A nanobody against a cupin domain-containing protein from Micrococcaceae

An arginine on one of the target's helices, with a long hydrocarbon stem and a positively charged tip, is the most distinctive residue of a site made largely of helices and loops. The target is a cupin domain-containing protein from Micrococcaceae, and the binder is a nanobody, numbered sequentially along its chain. All structures are predicted, and every outcome comes from scoring their interfaces rather than from measurement.

Target sequence: MTTQQLTAPFPGAVALTRLGVYDWEAADGVCGGSPHMHTASTEAYLVLSGRGRVETIRSSGFDSYDLAPDDLLWFSPGTIHRLVNEDNLEILAIMQNGGLPEAGDAVMTFCPDILASPERYARAASLAAAPPPGSPEDAARTRRDAAMAGYQVLKDAALAGQSDLVEQFQRDAVRLVQARLPEWQALWEETIAPEAARTGSWLKELAEGRFPHFAEAAVARSRANGPKQIFGMCGRLQKWDTGELA

Starting binder: QVQLQESGGGLVQAGGSLTLSCAVSGLRFSLADFGWFRQAPGKEREFVAAILSIADVTYYTDSVKGRFTISRDNAKNTVFLQMNSLKPEDTAVYYCAALPSGYWSAITEAEFYDYWGQGTQVTVSS

That arginine is Arg180. Edited residues always belong to the binder, and the starting design is the first running best.

The first candidate changes Val57 to Leu and Pro100 to Leu. Val57 in CDR2 rests on target Glu119, Ala122 and Arg123, while Pro100 in CDR3 has no regular partner. The candidate is inferior by the score. Leu100 reaches target Leu245, but Leu57 loses Glu119, and binder Thr58 loses its backbone hydrogen bond to Arg123. The longer side chain may fit this helix less well.

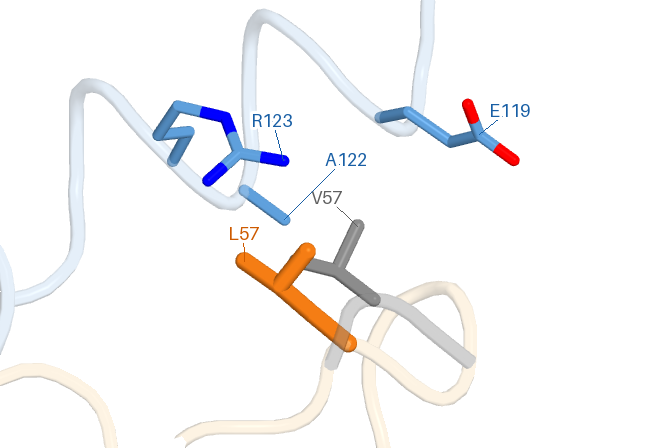
Val57 to Leu beside Glu119, Ala122 and Arg123, with the old side chain gray, the new one orange and target residues blue. The close-ups each come from a single predicted structure, whose polar contacts are dashed; only those that persist from model to model count as bonds in the text.

Next come Leu52 to Gly, Ser53 to Glu and Tyr103 to Trp. The old residues respectively touch target Ala122, hydrogen-bond to Arg180 and lie against Gly104. By the score, this combination is inferior. Glu53 forms a salt bridge with Arg180 and Trp103 reaches target Tyr121 and Arg180, but Gly52 loses its contact. Serine's lost hydrogen bonds may outweigh the new charge pairing.

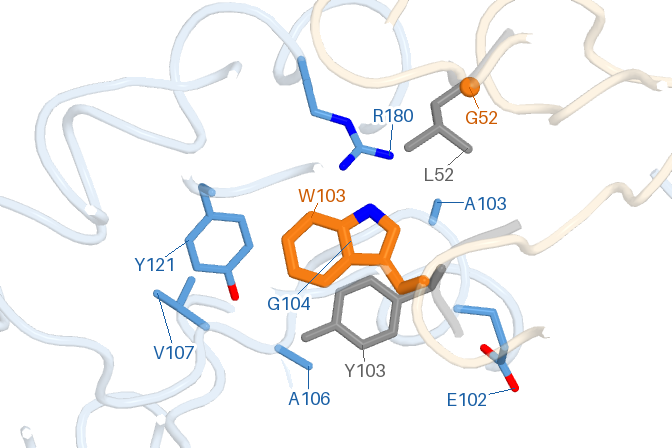
Tyr103 to Trp and Leu52 to Gly, with target Gly104, Tyr121 and Arg180.

Ser53 to Met is paired with Tyr59 to Val. Besides the serine's bonds to Arg180, this involves the tyrosine's hydrogen bond to target Ser126 and its packing on Ala128. The result is far inferior by the score. Met53 touches only target Ala103, and Val59 hardly reaches Ala128. Neither side chain can replace a hydroxyl, and two CDR2 attachments probably weaken together.

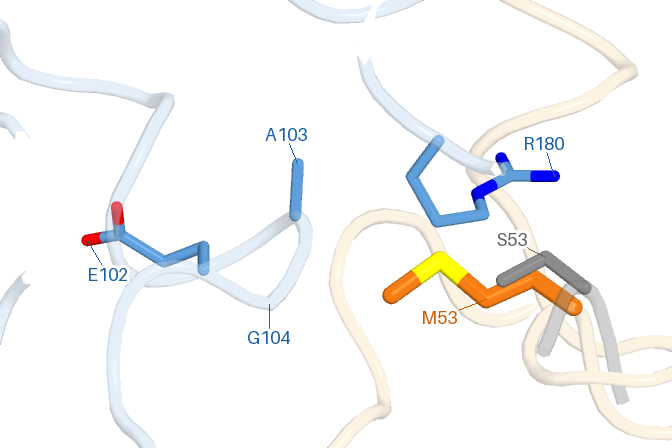
Ser53 to Met, with target Ala103 and Arg180.

Another candidate combines Tyr59 to Arg, Tyr103 to Trp and Ala106 to Ile. The tyrosines meet target Ser126, Ala128 and Gly104, and the alanine sits against Leu127 and Pro136. The score rates it far inferior. Arg59 trades Ser126 for a hydrogen bond to the Ala128 backbone, Trp103 again reaches Arg180, and Ile106 keeps the alanine's partners. These contacts do not explain so large a drop.

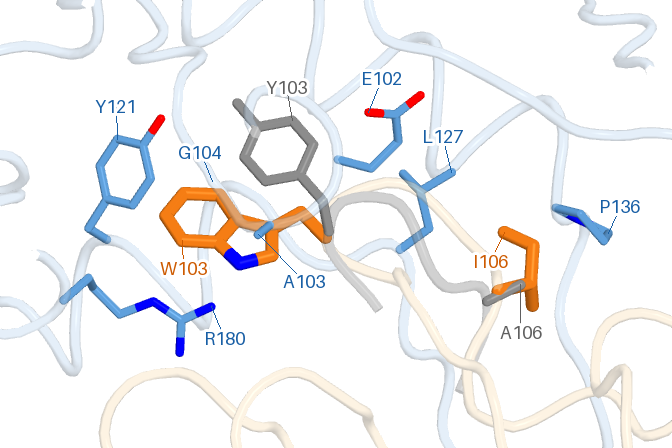
Tyr103 to Trp and Ala106 to Ile, with target Tyr121, Leu127, Pro136 and Arg180.

Ile54 to Phe, Pro100 to Lys and Ala106 to Val follow. Ile54 lies on target Ala122 and Arg180, Pro100 is free, and Ala106 touches Leu127 and Pro136. This candidate is superior by the score and becomes the running best. Phe54 adds target Tyr121 and Leu176, Val106 adds Ala129, and Lys100 only grazes the target's C-terminus. Binder Tyr103, Ile107 and Thr108 gain hydrogen bonds to target Arg143, Leu127 and Ala129, respectively. The ring plausibly fills a hydrophobic patch between helices, although no edit is tested alone.

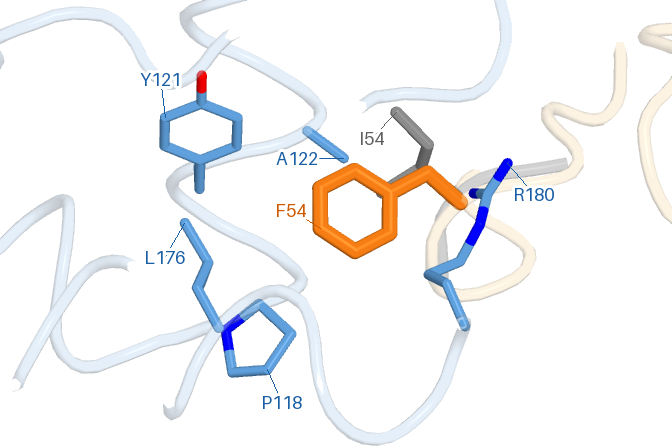
Ile54 to Phe among target Pro118, Tyr121, Ala122, Leu176 and Arg180.

Two CDR3 edits come next, Tyr103 to Leu and Val106 to Tyr. Tyr103 touches target Gly104 and Ala125 and bonds through its backbone to Arg143, while Val106 meets Leu127, Ala129 and Pro136. The score is about level, and neither edit is kept. Leu103 largely disengages and the new bonds to Leu127 and Ala129 disappear. Tyr106 spreads to target Ala128 and Ala130, which may compensate.

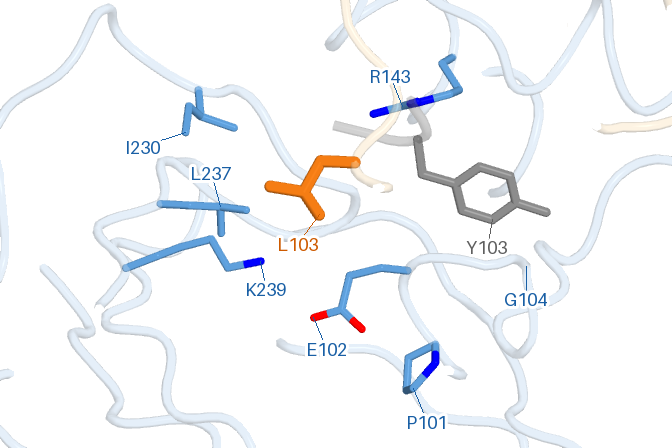
Tyr103 to Leu, with target Glu102, Gly104 and Arg143.

Ser30 to Gly, Trp104 to Asn and Val106 to Ala shrink three side chains. Ser30 in CDR1 touches target Glu183, Trp104 lies on Glu102, Gly232, Met233, Leu237 and Lys239, and Val106 is on the Leu127 loop. The candidate is comparable by the score and is set aside. Gly30 and Asn104 make only glancing contacts, and Ala106 retains just Pro136. The tryptophan's broad footprint apparently contributes less than its size suggests.

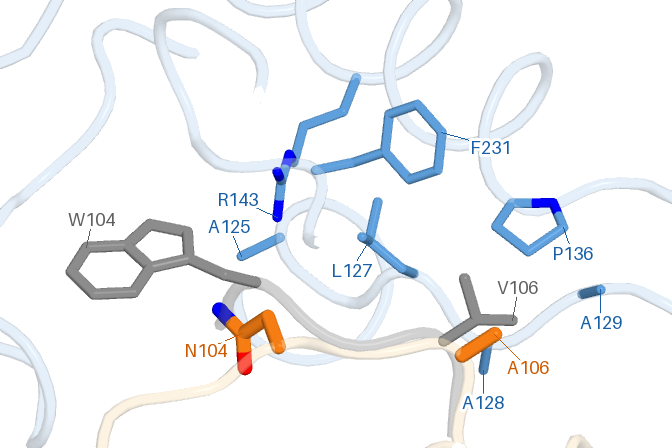
Trp104 to Asn and Val106 to Ala, with target Leu127, Pro136, Arg143 and Phe231.

The next edits are Leu31 to Ile, Leu52 to Met and Ser105 to Val. Leu31 covers target Ala103, Glu183 and Leu187, whereas Leu52 only brushes Ala122 and Ser126, and Ser105 brushes Leu127. By the score the candidate is inferior. Met52 settles on Ser126 and Val105 remains peripheral, but Ile31 loses Leu187 and binder Thr108 loses its bond to Ala129. Either loss may contribute.

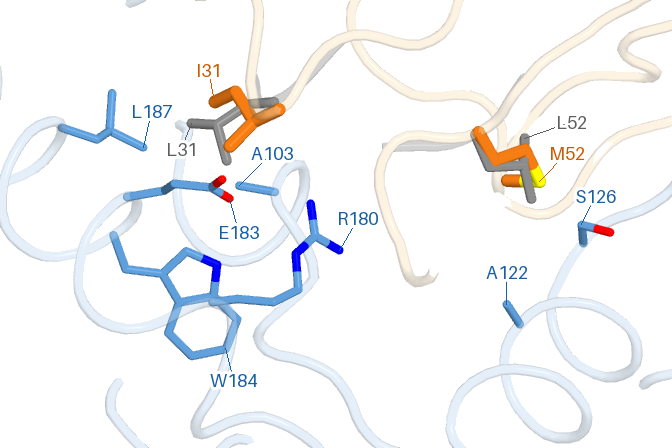
Leu31 to Ile and Leu52 to Met, with target Ala103, Ser126, Glu183 and Leu187.

Gly26 to Ser, Ser30 to Thr and Tyr59 to Trp are tested together. Gly26 has no lasting contact, Ser30 touches target Glu183, and Tyr59 meets Ser126 and Ala128. The score barely moves, leaving the running best in place. Ser26 stays free, Thr30 keeps Glu183, and Trp59 lies on Arg123 and Ala128 without the Ser126 bond. Given the valine and arginine results, an aromatic ring at 59 may matter more than the hydroxyl.

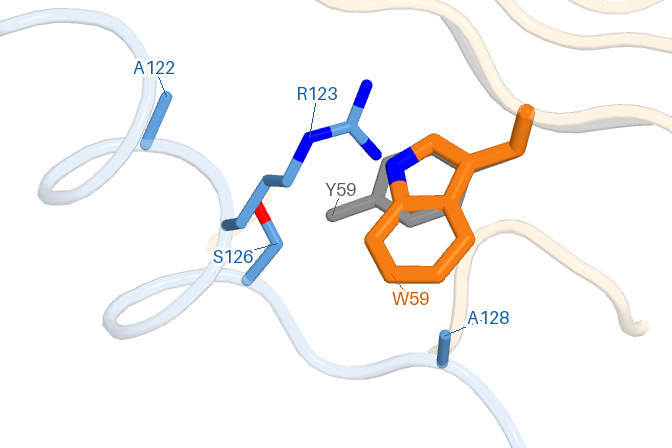
Tyr59 to Trp, with target Arg123, Ser126 and Ala128.

A further candidate carries Tyr103 to Met, Ser105 to Val and Phe112 to Tyr. The old residues meet target Gly104, Ala125 and Arg143, the edge of Leu127, and Gln229, respectively. It is roughly equal by the score and is not retained. Met103 keeps Ala125 and the Arg143 bond, Val105 changes little, and Tyr112 touches Lys228 and bonds to the Gln229 backbone. Lost hydrogen bonds to Leu127 and Ala129 may cancel that gain.

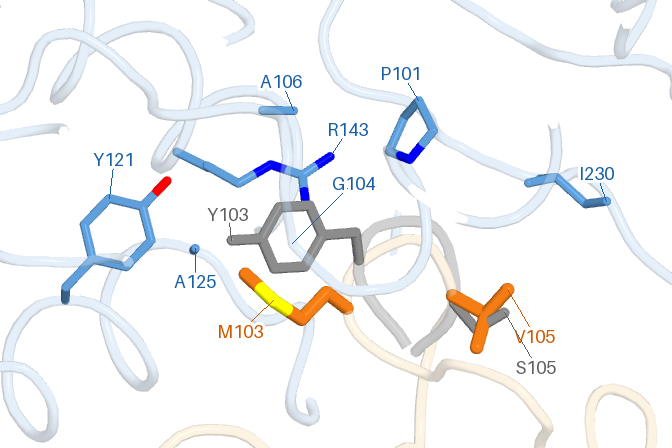
Tyr103 to Met and Ser105 to Val, with target Gly104, Ala125 and Arg143.

Val57 to Tyr is combined with Thr108 to Tyr. The valine sits on target Glu119, Ala122 and Arg123, and the threonine touches Ala128 and bonds to the Ala129 backbone. The pair proves far inferior by the score. Tyr57 loses Arg123, Tyr108 only skims the target, and the backbone bonds of binder Thr58 and Ile107 vanish. Large rings probably crowd positions that lie close to the target.

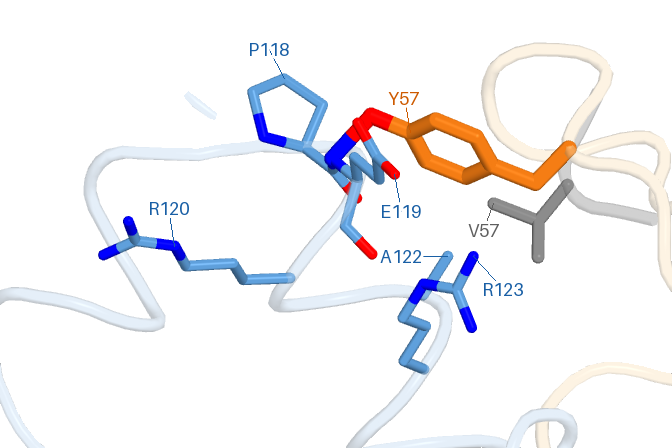
Val57 to Tyr, with target Glu119, Ala122 and Arg123.

Tyr103 to Phe accompanies Trp104 to Asn. The tyrosine contacts target Gly104, Ala125 and Arg143, and the tryptophan covers the region around Met233 and Leu237. The score places this candidate as superior, making it the running best. Phe103 lies on target Ala122, Ala125 and Ser126 and keeps the Arg143 bond, while Asn104 touches Gly232 and pairs its backbone with that of Phe231. Dropping the hydroxyl may let the ring settle against the helix. Asn104 appeared earlier without a gain, so its value may depend on its neighbours.

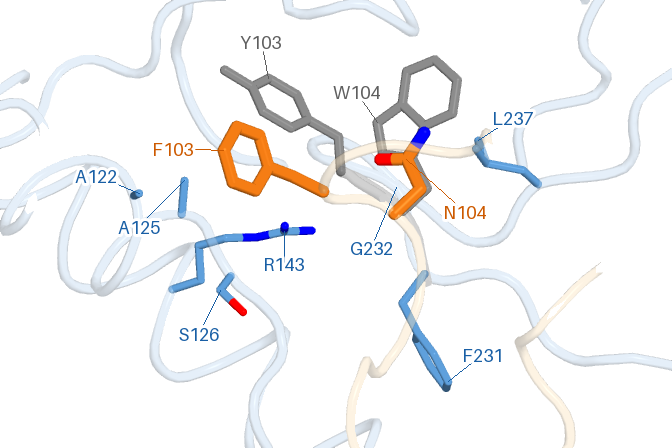
Trp104 to Asn and Tyr103 to Phe, with target Ala122, Ala125, Arg143 and Phe231.

Arg28 to Thr, Ser53 to Thr and Phe54 to Leu follow. Arg28 in CDR1 rests on target Leu187 and forms a salt bridge with Glu190, Ser53 bonds to Arg180, and Phe54 spans Pro118, Tyr121, Ala122, Leu176 and Arg180. The outcome is inferior by the score. Thr53 preserves its bond, but Thr28 loses both partners and Leu54 keeps only Tyr121 and Ala122. The missing charge pair and reduced packing are the likely costs.

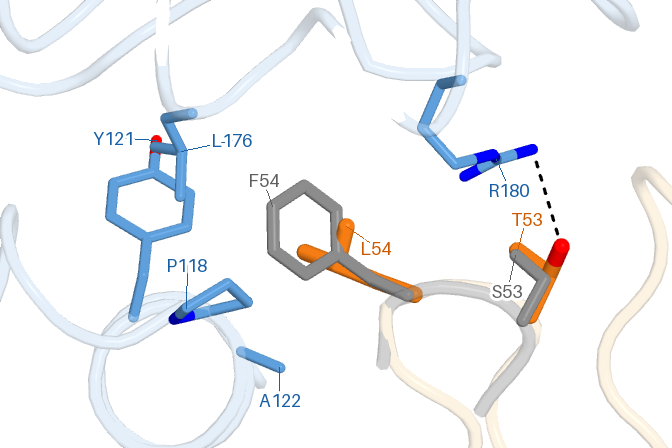
Phe54 to Leu and Ser53 to Thr, with target Tyr121, Ala122, Leu176 and Arg180.

Another candidate changes Asn104 to Asp and Asp114 to Glu. Asn104 meets target Phe231 and Gly232, and Asp114 has no steady partner at this stage. The score is essentially unchanged, and the running best stands. Asp104 exchanges its contacts for target Leu237 and a salt bridge with Lys239, apparently an even trade, while Glu114 remains free.

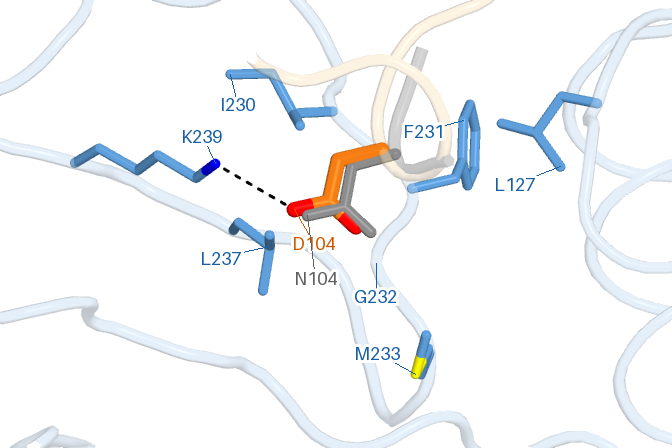
Asn104 to Asp, with target Phe231, Gly232, Leu237 and Lys239.

Arg28 to Lys, Val57 to Ile and Tyr59 to Ile come next. Arg28 meets target Leu187 and Glu190, Val57 lies on Glu119, Ala122 and Arg123, and Tyr59 rests on Ala128. Judged by the score, the candidate is inferior. Lys28 keeps the salt bridge and Ile57 keeps its partners, but Ile59 scarcely reaches the target. Loss of the ring is a plausible cause, though extra bulk at 57 may contribute.

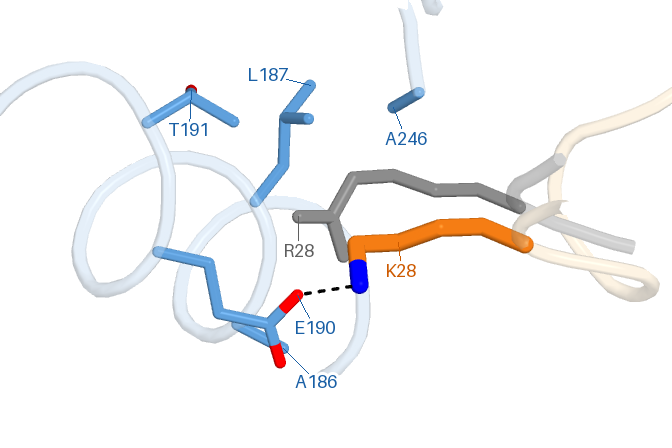
Arg28 to Lys, with target Leu187, Glu190 and Ala246.

Ser105 to Gly is paired with Thr108 to Asn. The serine grazes target Leu127, and the threonine bonds to the Ala129 backbone. This candidate is superior by the score and takes over as the running best. Asn108 keeps that bond and adds packing on Ala128 and Ala129, while Gly105 stays marginal. Binder Ser30 gains a hydrogen bond to Glu183, and Phe112 reaches target Phe231. The amide may suit the exposed backbone, and glycine may ease the CDR3 conformation.

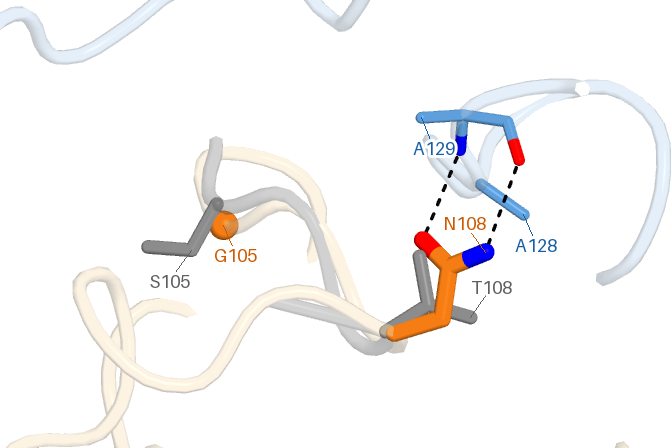
Thr108 to Asn and Ser105 to Gly, with target Ala128 and Ala129.

Val106 to Arg and Asn108 to Ser alter the same loop. Val106 rests on target Leu127, Ala128 and Pro136, and Asn108 holds Ala128 and Ala129. The score marks the candidate as inferior. Arg106 bonds to the backbones of target Leu127 and Gly134, but Ser108 loses contact and binder Ile107 loses its backbone pairing with Leu127. Serine may be too short to stand in for asparagine.

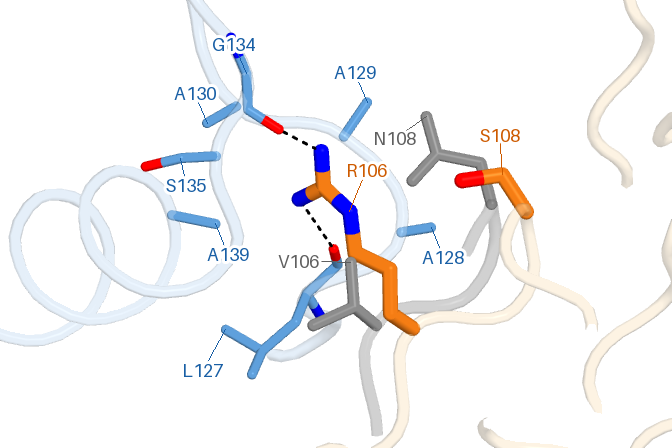
Val106 to Arg and Asn108 to Ser, with target Leu127, Ala128, Ala129 and Gly134.

The best design overall carries Ile54 to Phe, Pro100 to Lys, Tyr103 to Phe, Trp104 to Asn, Ser105 to Gly, Ala106 to Val and Thr108 to Asn. It is far superior to the start by the score, and its interface is predicted with confidence.

Final binder: QVQLQESGGGLVQAGGSLTLSCAVSGLRFSLADFGWFRQAPGKEREFVAAILSFADVTYYTDSVKGRFTISRDNAKNTVFLQMNSLKPEDTAVYYCAALKSGFNGVINEAEFYDYWGQGTQVTVSS

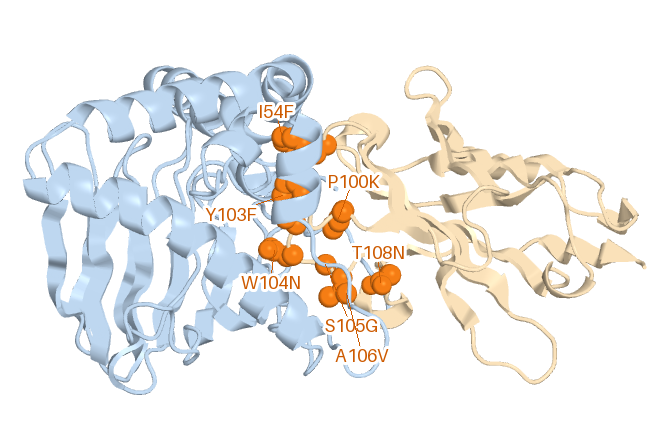
The final complex, with the target pale blue, the binder pale orange and side chains that differ from the start as orange spheres.

Because the edits come in groups, preferences at single positions are inferences. In CDR1, the predictions favor Arg28 against target Glu190 and Leu31 against Ala103 and Glu183. In CDR2, they favor a small hydroxyl, Ser53, beside target Arg180, an aromatic Phe54 across Tyr121 and Leu176, a compact Val57 on Ala122 and Arg123, and a ring at 59 over Ala128. In CDR3, they favor Phe103 near target Ala125, Val106 against Leu127 and Pro136, Ile107 pairing with the Leu127 backbone, and Asn108 bonding to Ala129. Binder positions 30 and 104 appear tolerant. The predictions argue against enlarging Val57, replacing Ser53, removing the ring at 54 or 59, and placing tryptophan at 103 or tyrosine at 108.